# Substitutions at a nanobody interface with an EthD domain-containing protein

## Target and site

The target is a bacterial EthD domain-containing protein; the sequence used may be one domain of it.

Target sequence: MQSGVIVLYNQPKDTAAFEQYYAEKHVPLFASHAQEIGVTRVELVKFAATIDGQRPTLYRMADLRWESRAALERGIATPGFKAVAADLANFATGGVTVLIGGKTN

The binder is a nanobody of 121 residues, numbered sequentially along the chain shown.

Starting binder sequence: QVQLVESGGGLVQAGGSLRLSCAASGFTVKDNNMHWYRQAPGKEREWVAAIYKIGGETHYADSVKGRFTISRDNAKNTVYLQMNSLKPEDTAVYYCNVFVRLTPDLFELYWGQGTQVTVSS

Predicted complex (target, then binder):
């Protein structure tokens, strides 16, 4: 049964700096550890607007998927996941929320 | 369409050698970290070796260091696993895999179907 982690980024202090670090450092760091972490699919989303056309309070999200909750629990305990999580402080200047979820059936 | 096809498995005597191939399509081998895994009957899949896109740096599980060599041929879009000094404990189905960036915003893990290696004593 699929399980996942959703990473929600608030609006950063400097979007250009966020995007540069994200593309050049954070995403490559994550990709280099993906096998250790055991993630099977990752989707990256940049939010454009609220449904009523306003600037959203959330800036970006990452949707990470594992084949099961057990695989997710092993993955988040790895040194690779801990290194990726620690790297958030280098660019997520508006704060970040990390949530575990999964398919309910 | 991303596809990985392993080949080169077979039956070999202990002490012998085999060369496995992983032919890739739908992505470029040189731009991705490529891995070999194996799974023996009744056991969990275990990591064997990796070749990284940056510098072609290679890494091995302790159980195979000095005996196995991972390499790639970028022109043929193929990864190899040279297995020397084979032991009965190396008997398994061998898989290659890749975590591919399909678009700027989408990554997926792909496995091949595997190739059987059987090492007789």

The site on the target combines a helical face (V27, F30, A31, S32, A34, Q35, E36), a loop residue (V39) and a strand (T40, R41, V42, E43, L44). Much of it is nonpolar, with Q35 offering a polar group and R41 a positive charge.

In the starting design, the binder's CDR3 does most of the work. F99 sits among F30, A31, A34, V39 and V42 of the target. D105, F107 and L109 form backbone-to-backbone hydrogen bonds with target L44, V42 and T40, respectively. E108 forms a salt bridge with target R41, while H35, Y37 and N97 meet target Q35.

Structures and outcomes alike are computed, not measured, so experiments might show different effects on binding. Each mutant below is compared with the parent, the best design reached so far.

## F107M

This substitution replaces a CDR3 phenylalanine whose side chain packs against target V27, V42 and L44. The backbone of F107 also hydrogen-bonds to that of V42.

F107M makes predicted binding no different, and the parent is retained. M107 keeps every one of these contacts, including the backbone hydrogen bond. A likely reason is that methionine, also large and nonpolar, suits the same greasy surface.

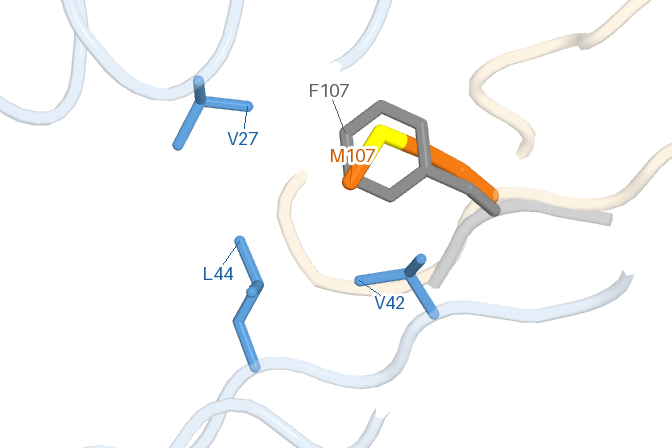
Close-up of F107M, with the old side chain in gray, the new one in orange and target residues V27, V42 and L44 in blue. Throughout, dashed lines are the polar contacts of just the one model drawn; the discussion ignores those that don't recur across predictions.

## F99T/L106I

Two CDR3 residues change together. F99 packs on target F30, A31, A34, V39 and V42; L106 lies against R41 and E43.

The F99T/L106I variant shows greatly reduced predicted binding to the target, so neither substitution is carried forward. The model does not settle on a reliable placement for T99 or I106, leaving no new contacts to interpret. Threonine is smaller and more polar than phenylalanine, which probably suits the nonpolar pocket poorly, but this mutant alone cannot divide the loss between the two positions.

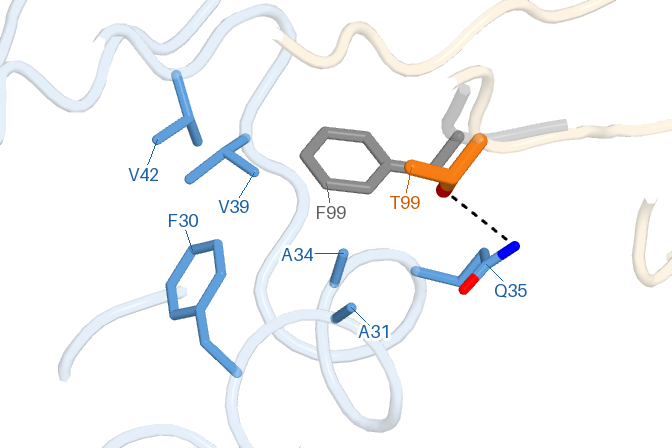
Close-up of F99T, with target residues F30, A31, A34, Q35, V39 and V42.

## N97T

N97, at the start of CDR3, forms a hydrogen bond to target Q35. The substitution exchanges its amide side chain for a smaller one bearing a hydroxyl and a methyl group.

Provided N97T is present, the binder's hold on the target is predicted to tighten, and the mutant becomes the new parent. T97 packs against Q35 in place of the hydrogen bond. Elsewhere, binder L109 gains contact with target V39, and binder W111 gains contact with Q35. The added packing may outweigh the lost hydrogen bond.

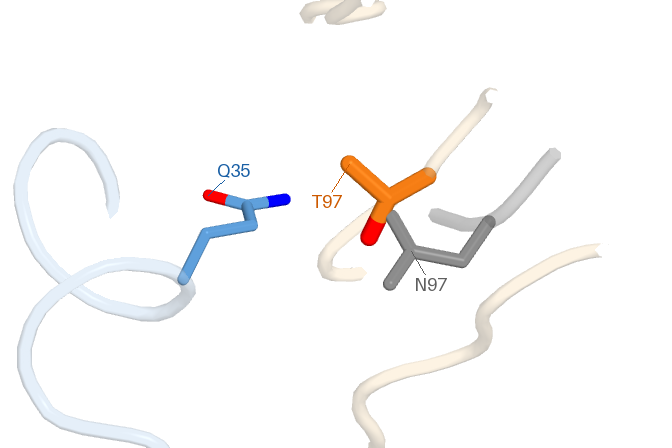
Close-up of N97T, with target residue Q35.

## E108W

E108 is an acidic CDR3 residue that packs on target R41 and forms a salt bridge with it. The substitution puts a large, uncharged aromatic ring in its place.

E108W makes binding far weaker by prediction, and the parent keeps E108. W108 still packs on R41, but the salt bridge is gone, as is the contact between binder W111 and target Q35. Losing a negative charge opposite arginine is a plausible part of the cost.

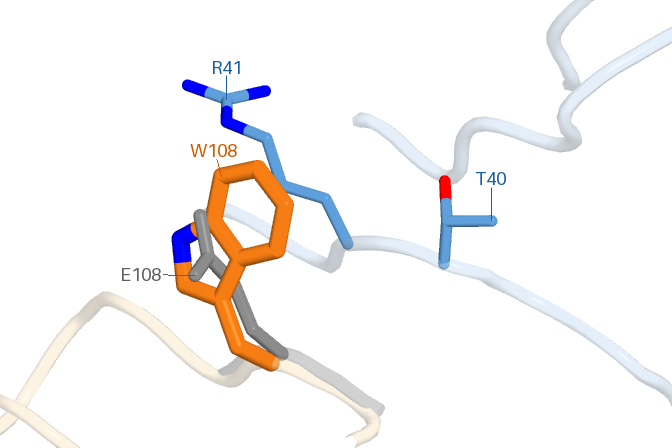
Close-up of E108W, with target residues T40 and R41.

## F107M beside T97

The methionine substitution is tested again, now in the parent carrying N97T. F107 has the same role as before: packing on target V27, V42 and L44, plus a backbone hydrogen bond to V42.

The F107M variant shows essentially unchanged predicted binding to the target, and the parent stays in place. M107 again reproduces all the contacts of F107. The result fits the earlier inference that a long, nonpolar side chain can serve here without an aromatic ring.

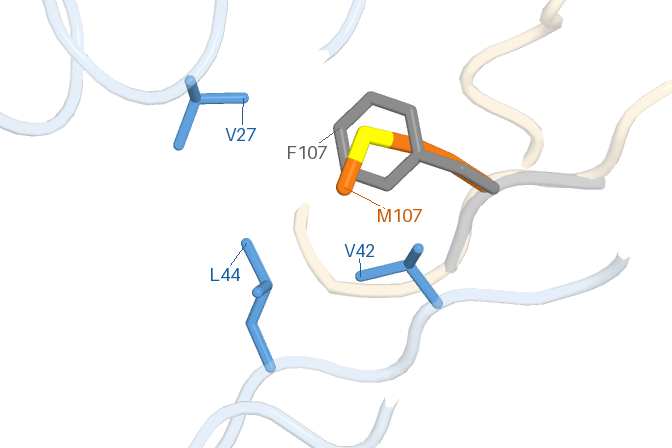
Close-up of F107M in the parent carrying T97, with target residues V27, V42 and L44.

## L106Y

L106 packs on target R41 and E43 from CDR3. Tyrosine is larger and brings both an aromatic ring and a hydroxyl.

Provided L106Y is present, the binder's predicted hold on the target will stay about the same; the parent remains L106. Y106 reaches R41, V42 and E43, a slightly wider set than before. At the same time, the neighboring E108 loses its packing and salt bridge with R41. The new contacts may roughly offset that loss.

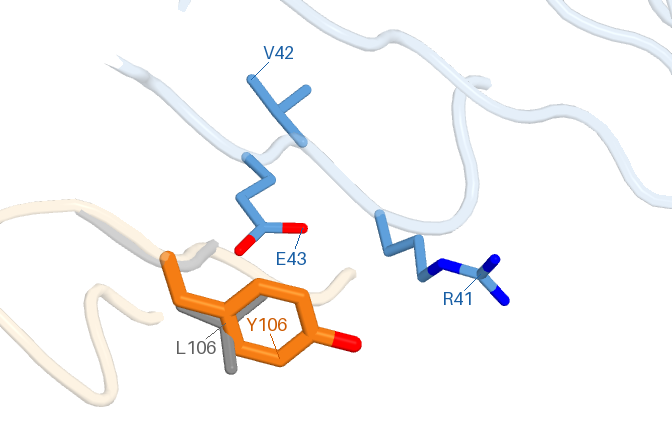
Close-up of L106Y, with target residues R41, V42 and E43.

## F99Y

F99 fills the nonpolar area formed by target F30, A31, A34, V39 and V42. Tyrosine retains the aromatic ring and adds a hydroxyl group.

F99Y makes predicted binding far weaker, and the parent is unchanged. The model gives no dependable position for Y99 at the interface, so its contacts cannot be compared. The added polar group is probably unwelcome in such nonpolar surroundings.

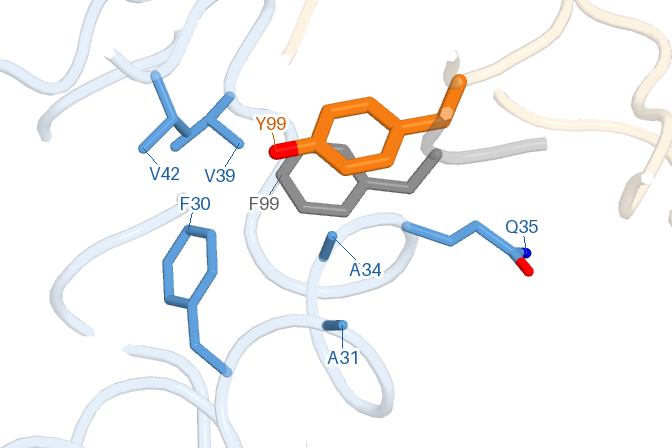
Close-up of F99Y, with target residues F30, A31, A34, Q35, V39 and V42.

## F107I

Position 107 now receives isoleucine, which is nonpolar but shorter than phenylalanine and branched close to the backbone. The parent's F107 packs on target V27, V42 and L44 and bonds to V42 through its backbone.

The F107I variant shows greatly reduced predicted binding to the target, and F107 is kept. I107 has no trustworthy modelled placement, so the fate of the individual contacts is unclear. Since methionine is tolerated here, side-chain length and shape probably matter as well as nonpolar character.

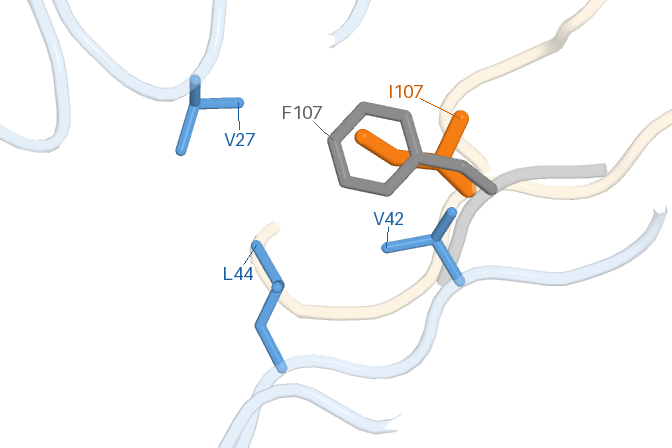
Close-up of F107I, with target residues V27, V42 and L44.

## F99Y/F107M

This mutant combines two substitutions already seen separately. In the parent, F99 packs on target F30, A31, A34, V39 and V42, while F107 packs on V27, V42 and L44 and makes its backbone hydrogen bond to V42.

Provided F99Y/F107M is present, the binder's hold on the target is predicted to loosen greatly, and neither change is adopted. Neither Y99 nor M107 is placed with confidence. F99Y alone is also predicted to be far weaker, whereas F107M alone makes little difference, so tyrosine at 99 is the likelier source of the loss.

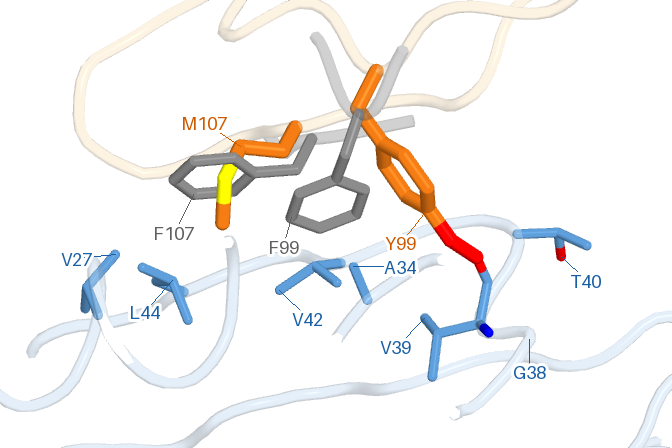
Close-up of F99Y/F107M, with target residues V27, A34, G38, V39, T40, V42 and L44.

## F99I

Here F99, with its contacts to target F30, A31, A34, V39 and V42, gives way to a nonpolar side chain without a ring.

F99I makes binding far weaker in the model, and the parent retains phenylalanine. The position of I99 is too uncertain to yield contacts. Nonpolar character alone seems insufficient at this position; the size and flat shape of the aromatic ring probably contribute.

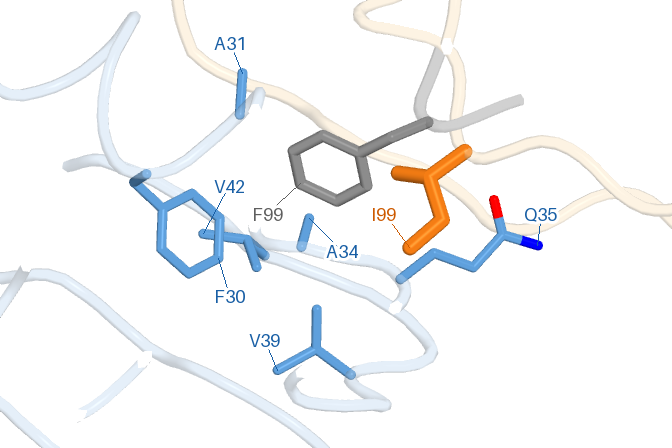
Close-up of F99I, with target residues F30, A31, A34, Q35, V39 and V42.

## H35K

H35 belongs to CDR1 and packs on target Q35. Lysine is longer and more flexible, and normally carries a positive charge.

The H35K variant shows improved predicted binding to the target and becomes the new parent, joining N97T. K35 keeps the packing on Q35 and adds hydrogen bonds to Q35 and to the backbone of S32. Binder T97 also gains a hydrogen bond to Q35. Lysine's reach and polar end group plausibly account for the new bonds at this partly polar edge.

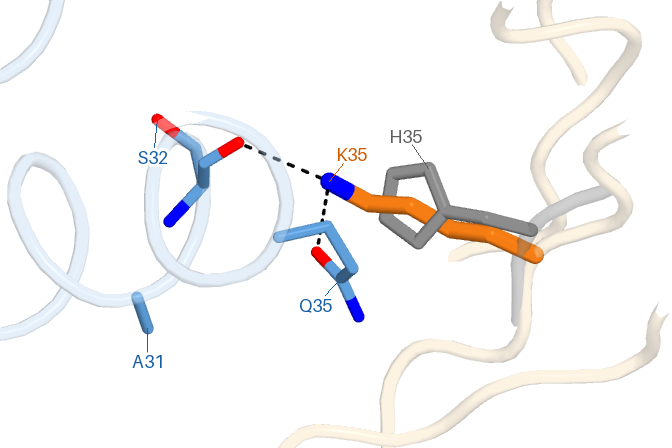
Close-up of H35K, with target residues A31, S32 and Q35.

## V98S/L106V

Two more CDR3 positions change at once. V98 has only marginal contact with target Q35, while L106 packs on R41 and E43. The new side chains are smaller at both positions, and serine is also polar.

Provided V98S/L106V is present, the binder's hold on the target is predicted to tighten, and both substitutions enter the parent. S98 still only grazes Q35, and V106 makes slight contact with R41, V42 and E43. Elsewhere, binder Y52 in CDR2 gains packing on target S32. F99 retains its packing on V39. The direct contacts do not explain the gain, nor can it be divided between the two substitutions from this mutant alone.

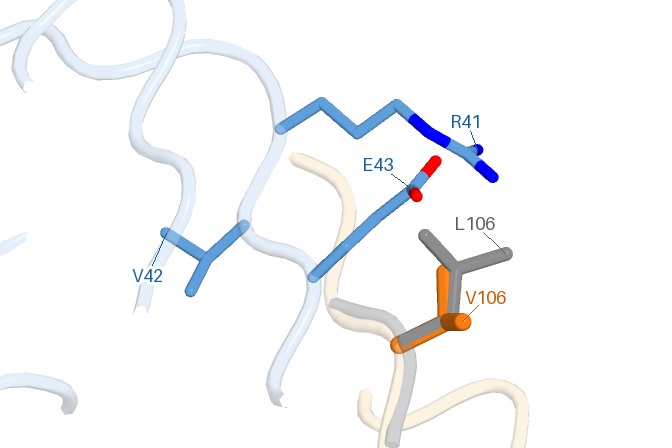
Close-up of L106V, with target residues R41, V42 and E43.

## S98V

This substitution restores valine at 98 while leaving V106 in place. The parent's S98 lies at the margin of target Q35.

S98V makes predicted binding weaker, so serine stays. V98 touches Q35 as lightly as S98 does, but binder Y52 loses its packing on target S32. With V106 held constant, the comparison favors serine over valine at 98. The small change in contacts offers no firm reason.

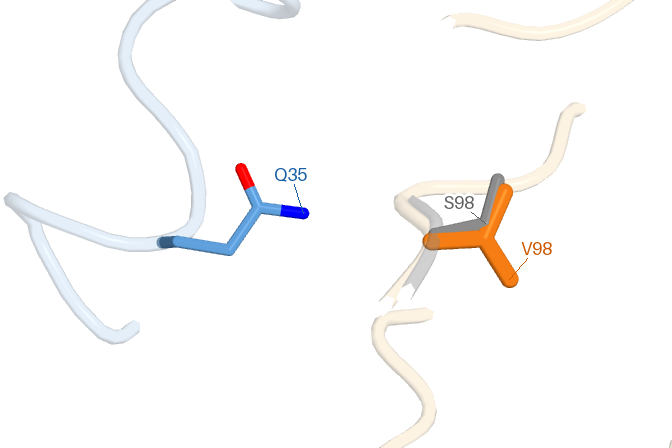
Close-up of S98V, with target residue Q35.

## Y52E

Y52, in CDR2, packs on target S32. Glutamate replaces its aromatic ring with a negatively charged side chain.

The Y52E variant shows about the same predicted binding to the target, and the parent is kept. E52 makes no stable contact with the target, so the packing on S32 disappears without a clear penalty. That contact probably contributes little on its own, and its loss in S98V is therefore a weak explanation for that mutant's result.

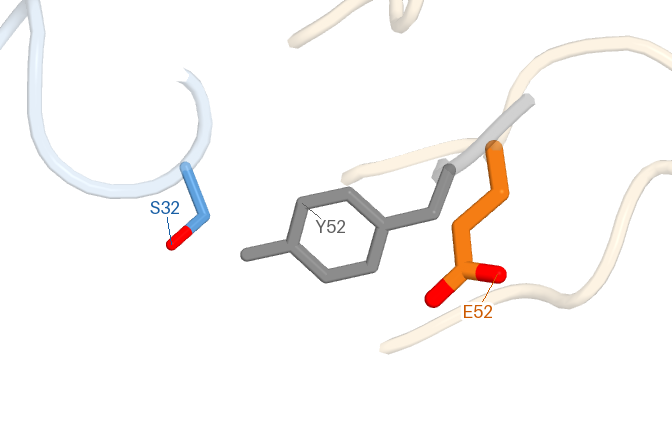
Close-up of Y52E, with target residue S32.

## P104V/E108D

P104 brushes target L44, while E108 packs on R41 and forms a salt bridge with it. The paired substitutions replace proline with valine and shorten the acidic side chain.

Provided P104V/E108D is present, the binder's predicted hold on the target will loosen, and the parent keeps both original residues. V104 has the same slight contact with L44, and D108 preserves both the packing and the salt bridge. The listed contacts therefore do not explain the loss, and the two substitutions remain unseparated.

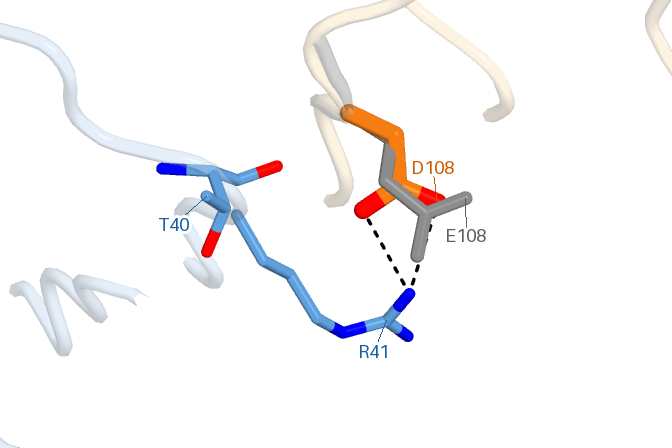
Close-up of E108D, with target residues T40 and R41.

## F99L/V106L

F99 packs on target F30, A31, A34, V39 and V42, and V106 lightly touches R41, V42 and E43. Both become leucine, which restores the starting residue at 106.

F99L/V106L makes predicted binding far weaker, and neither leucine is carried forward. L99 has only slight contact with A34, V39, T40 and R41, while L106 packs on R41 and E43. K35 loses its hydrogen bond to target Q35, T97 its packing there, and Y52 its packing on S32. Weaker filling of the nonpolar pocket by L99 is a plausible contributor, although the pair does not isolate it.

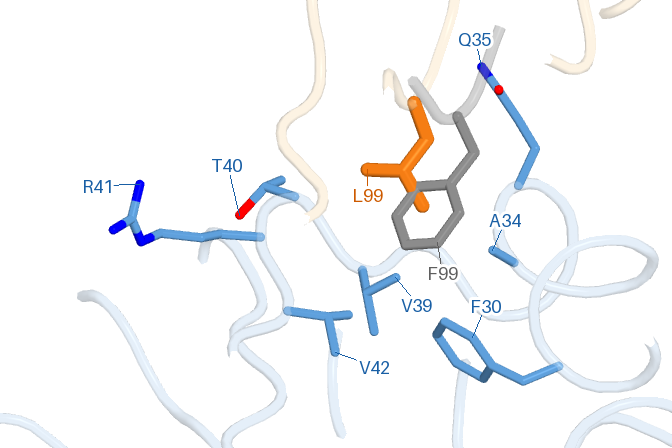
Close-up of F99L, with target residues F30, A34, Q35, V39, T40, R41 and V42.

## S98N

S98 is again the site of change. It barely reaches target Q35, and asparagine offers a larger polar side chain.

The S98N variant shows reduced predicted binding to the target, leaving S98 in the parent. N98 makes no more of Q35 than serine does, and binder Y52 again loses contact with target S32. Asparagine's greater bulk may be unfavorable here, since polarity alone does not recover the parent's predicted binding.

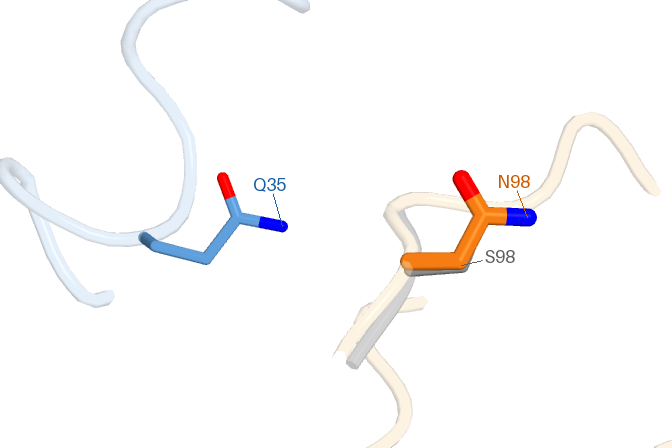
Close-up of S98N, with target residue Q35.

## The best design overall

The best design carries H35K/N97T/V98S/L106V. Its predicted binding is far stronger than that of the starting design, and its modelled interface is confident.

Best binder sequence: QVQLVESGGGLVQAGGSLRLSCAASGFTVKDNNMKWYRQAPGKEREWVAAIYKIGGETHYADSVKGRFTISRDNAKNTVYLQMNSLKPEDTAVYYCTSFVRLTPDVFELYWGQGTQVTVSS

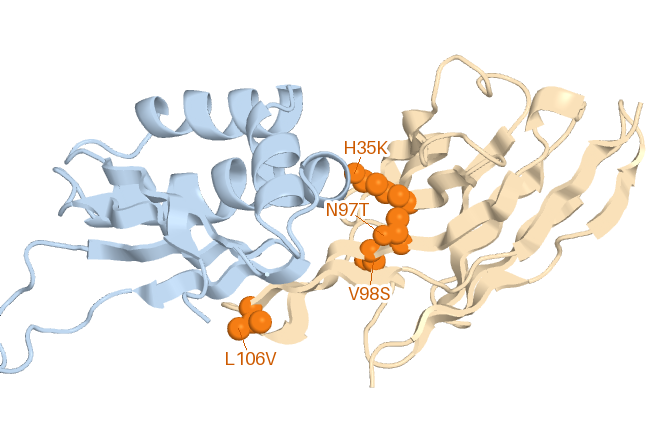
The whole final complex, with the target in pale blue, the binder in pale orange and the side chains that differ from the start shown as orange spheres.

## What this target wants from a binder

The predictions favor keeping phenylalanine at binder position 99, facing target F30, A31, A34, V39 and V42. Tyrosine and isoleucine each fare far worse alone. Threonine and leucine do so only in paired mutants, so the evidence against them is less direct.

At 107, opposite target V27, V42 and L44, the predictions favor a long nonpolar side chain: phenylalanine and methionine perform alike, while isoleucine is best avoided. The backbone hydrogen bonds from D105, F107 and L109 to the target strand persist in the best design and are sensible features to preserve.

Around target Q35, lysine at 35 and threonine at 97 are favored over the original histidine and asparagine. Serine is favored at 98, where valine and asparagine both weaken predicted binding with V106 present.

Glutamate at 108 suits target R41, and tryptophan there is strongly disfavored. Aspartate remains unresolved because it was tested only with P104V. The salt bridge is not the whole story, since L106Y loses it with little predicted change.

Position 106 is more permissive: leucine and tyrosine perform alike in one parent, and valine appears in the best design, though its own contribution is not isolated. Tyrosine at 52 seems optional, as glutamate does about as well.

Overall, the predictions favor a ring-filled nonpolar pocket, a long nonpolar side chain beside it, an acid near R41 and well-matched polar groups around Q35.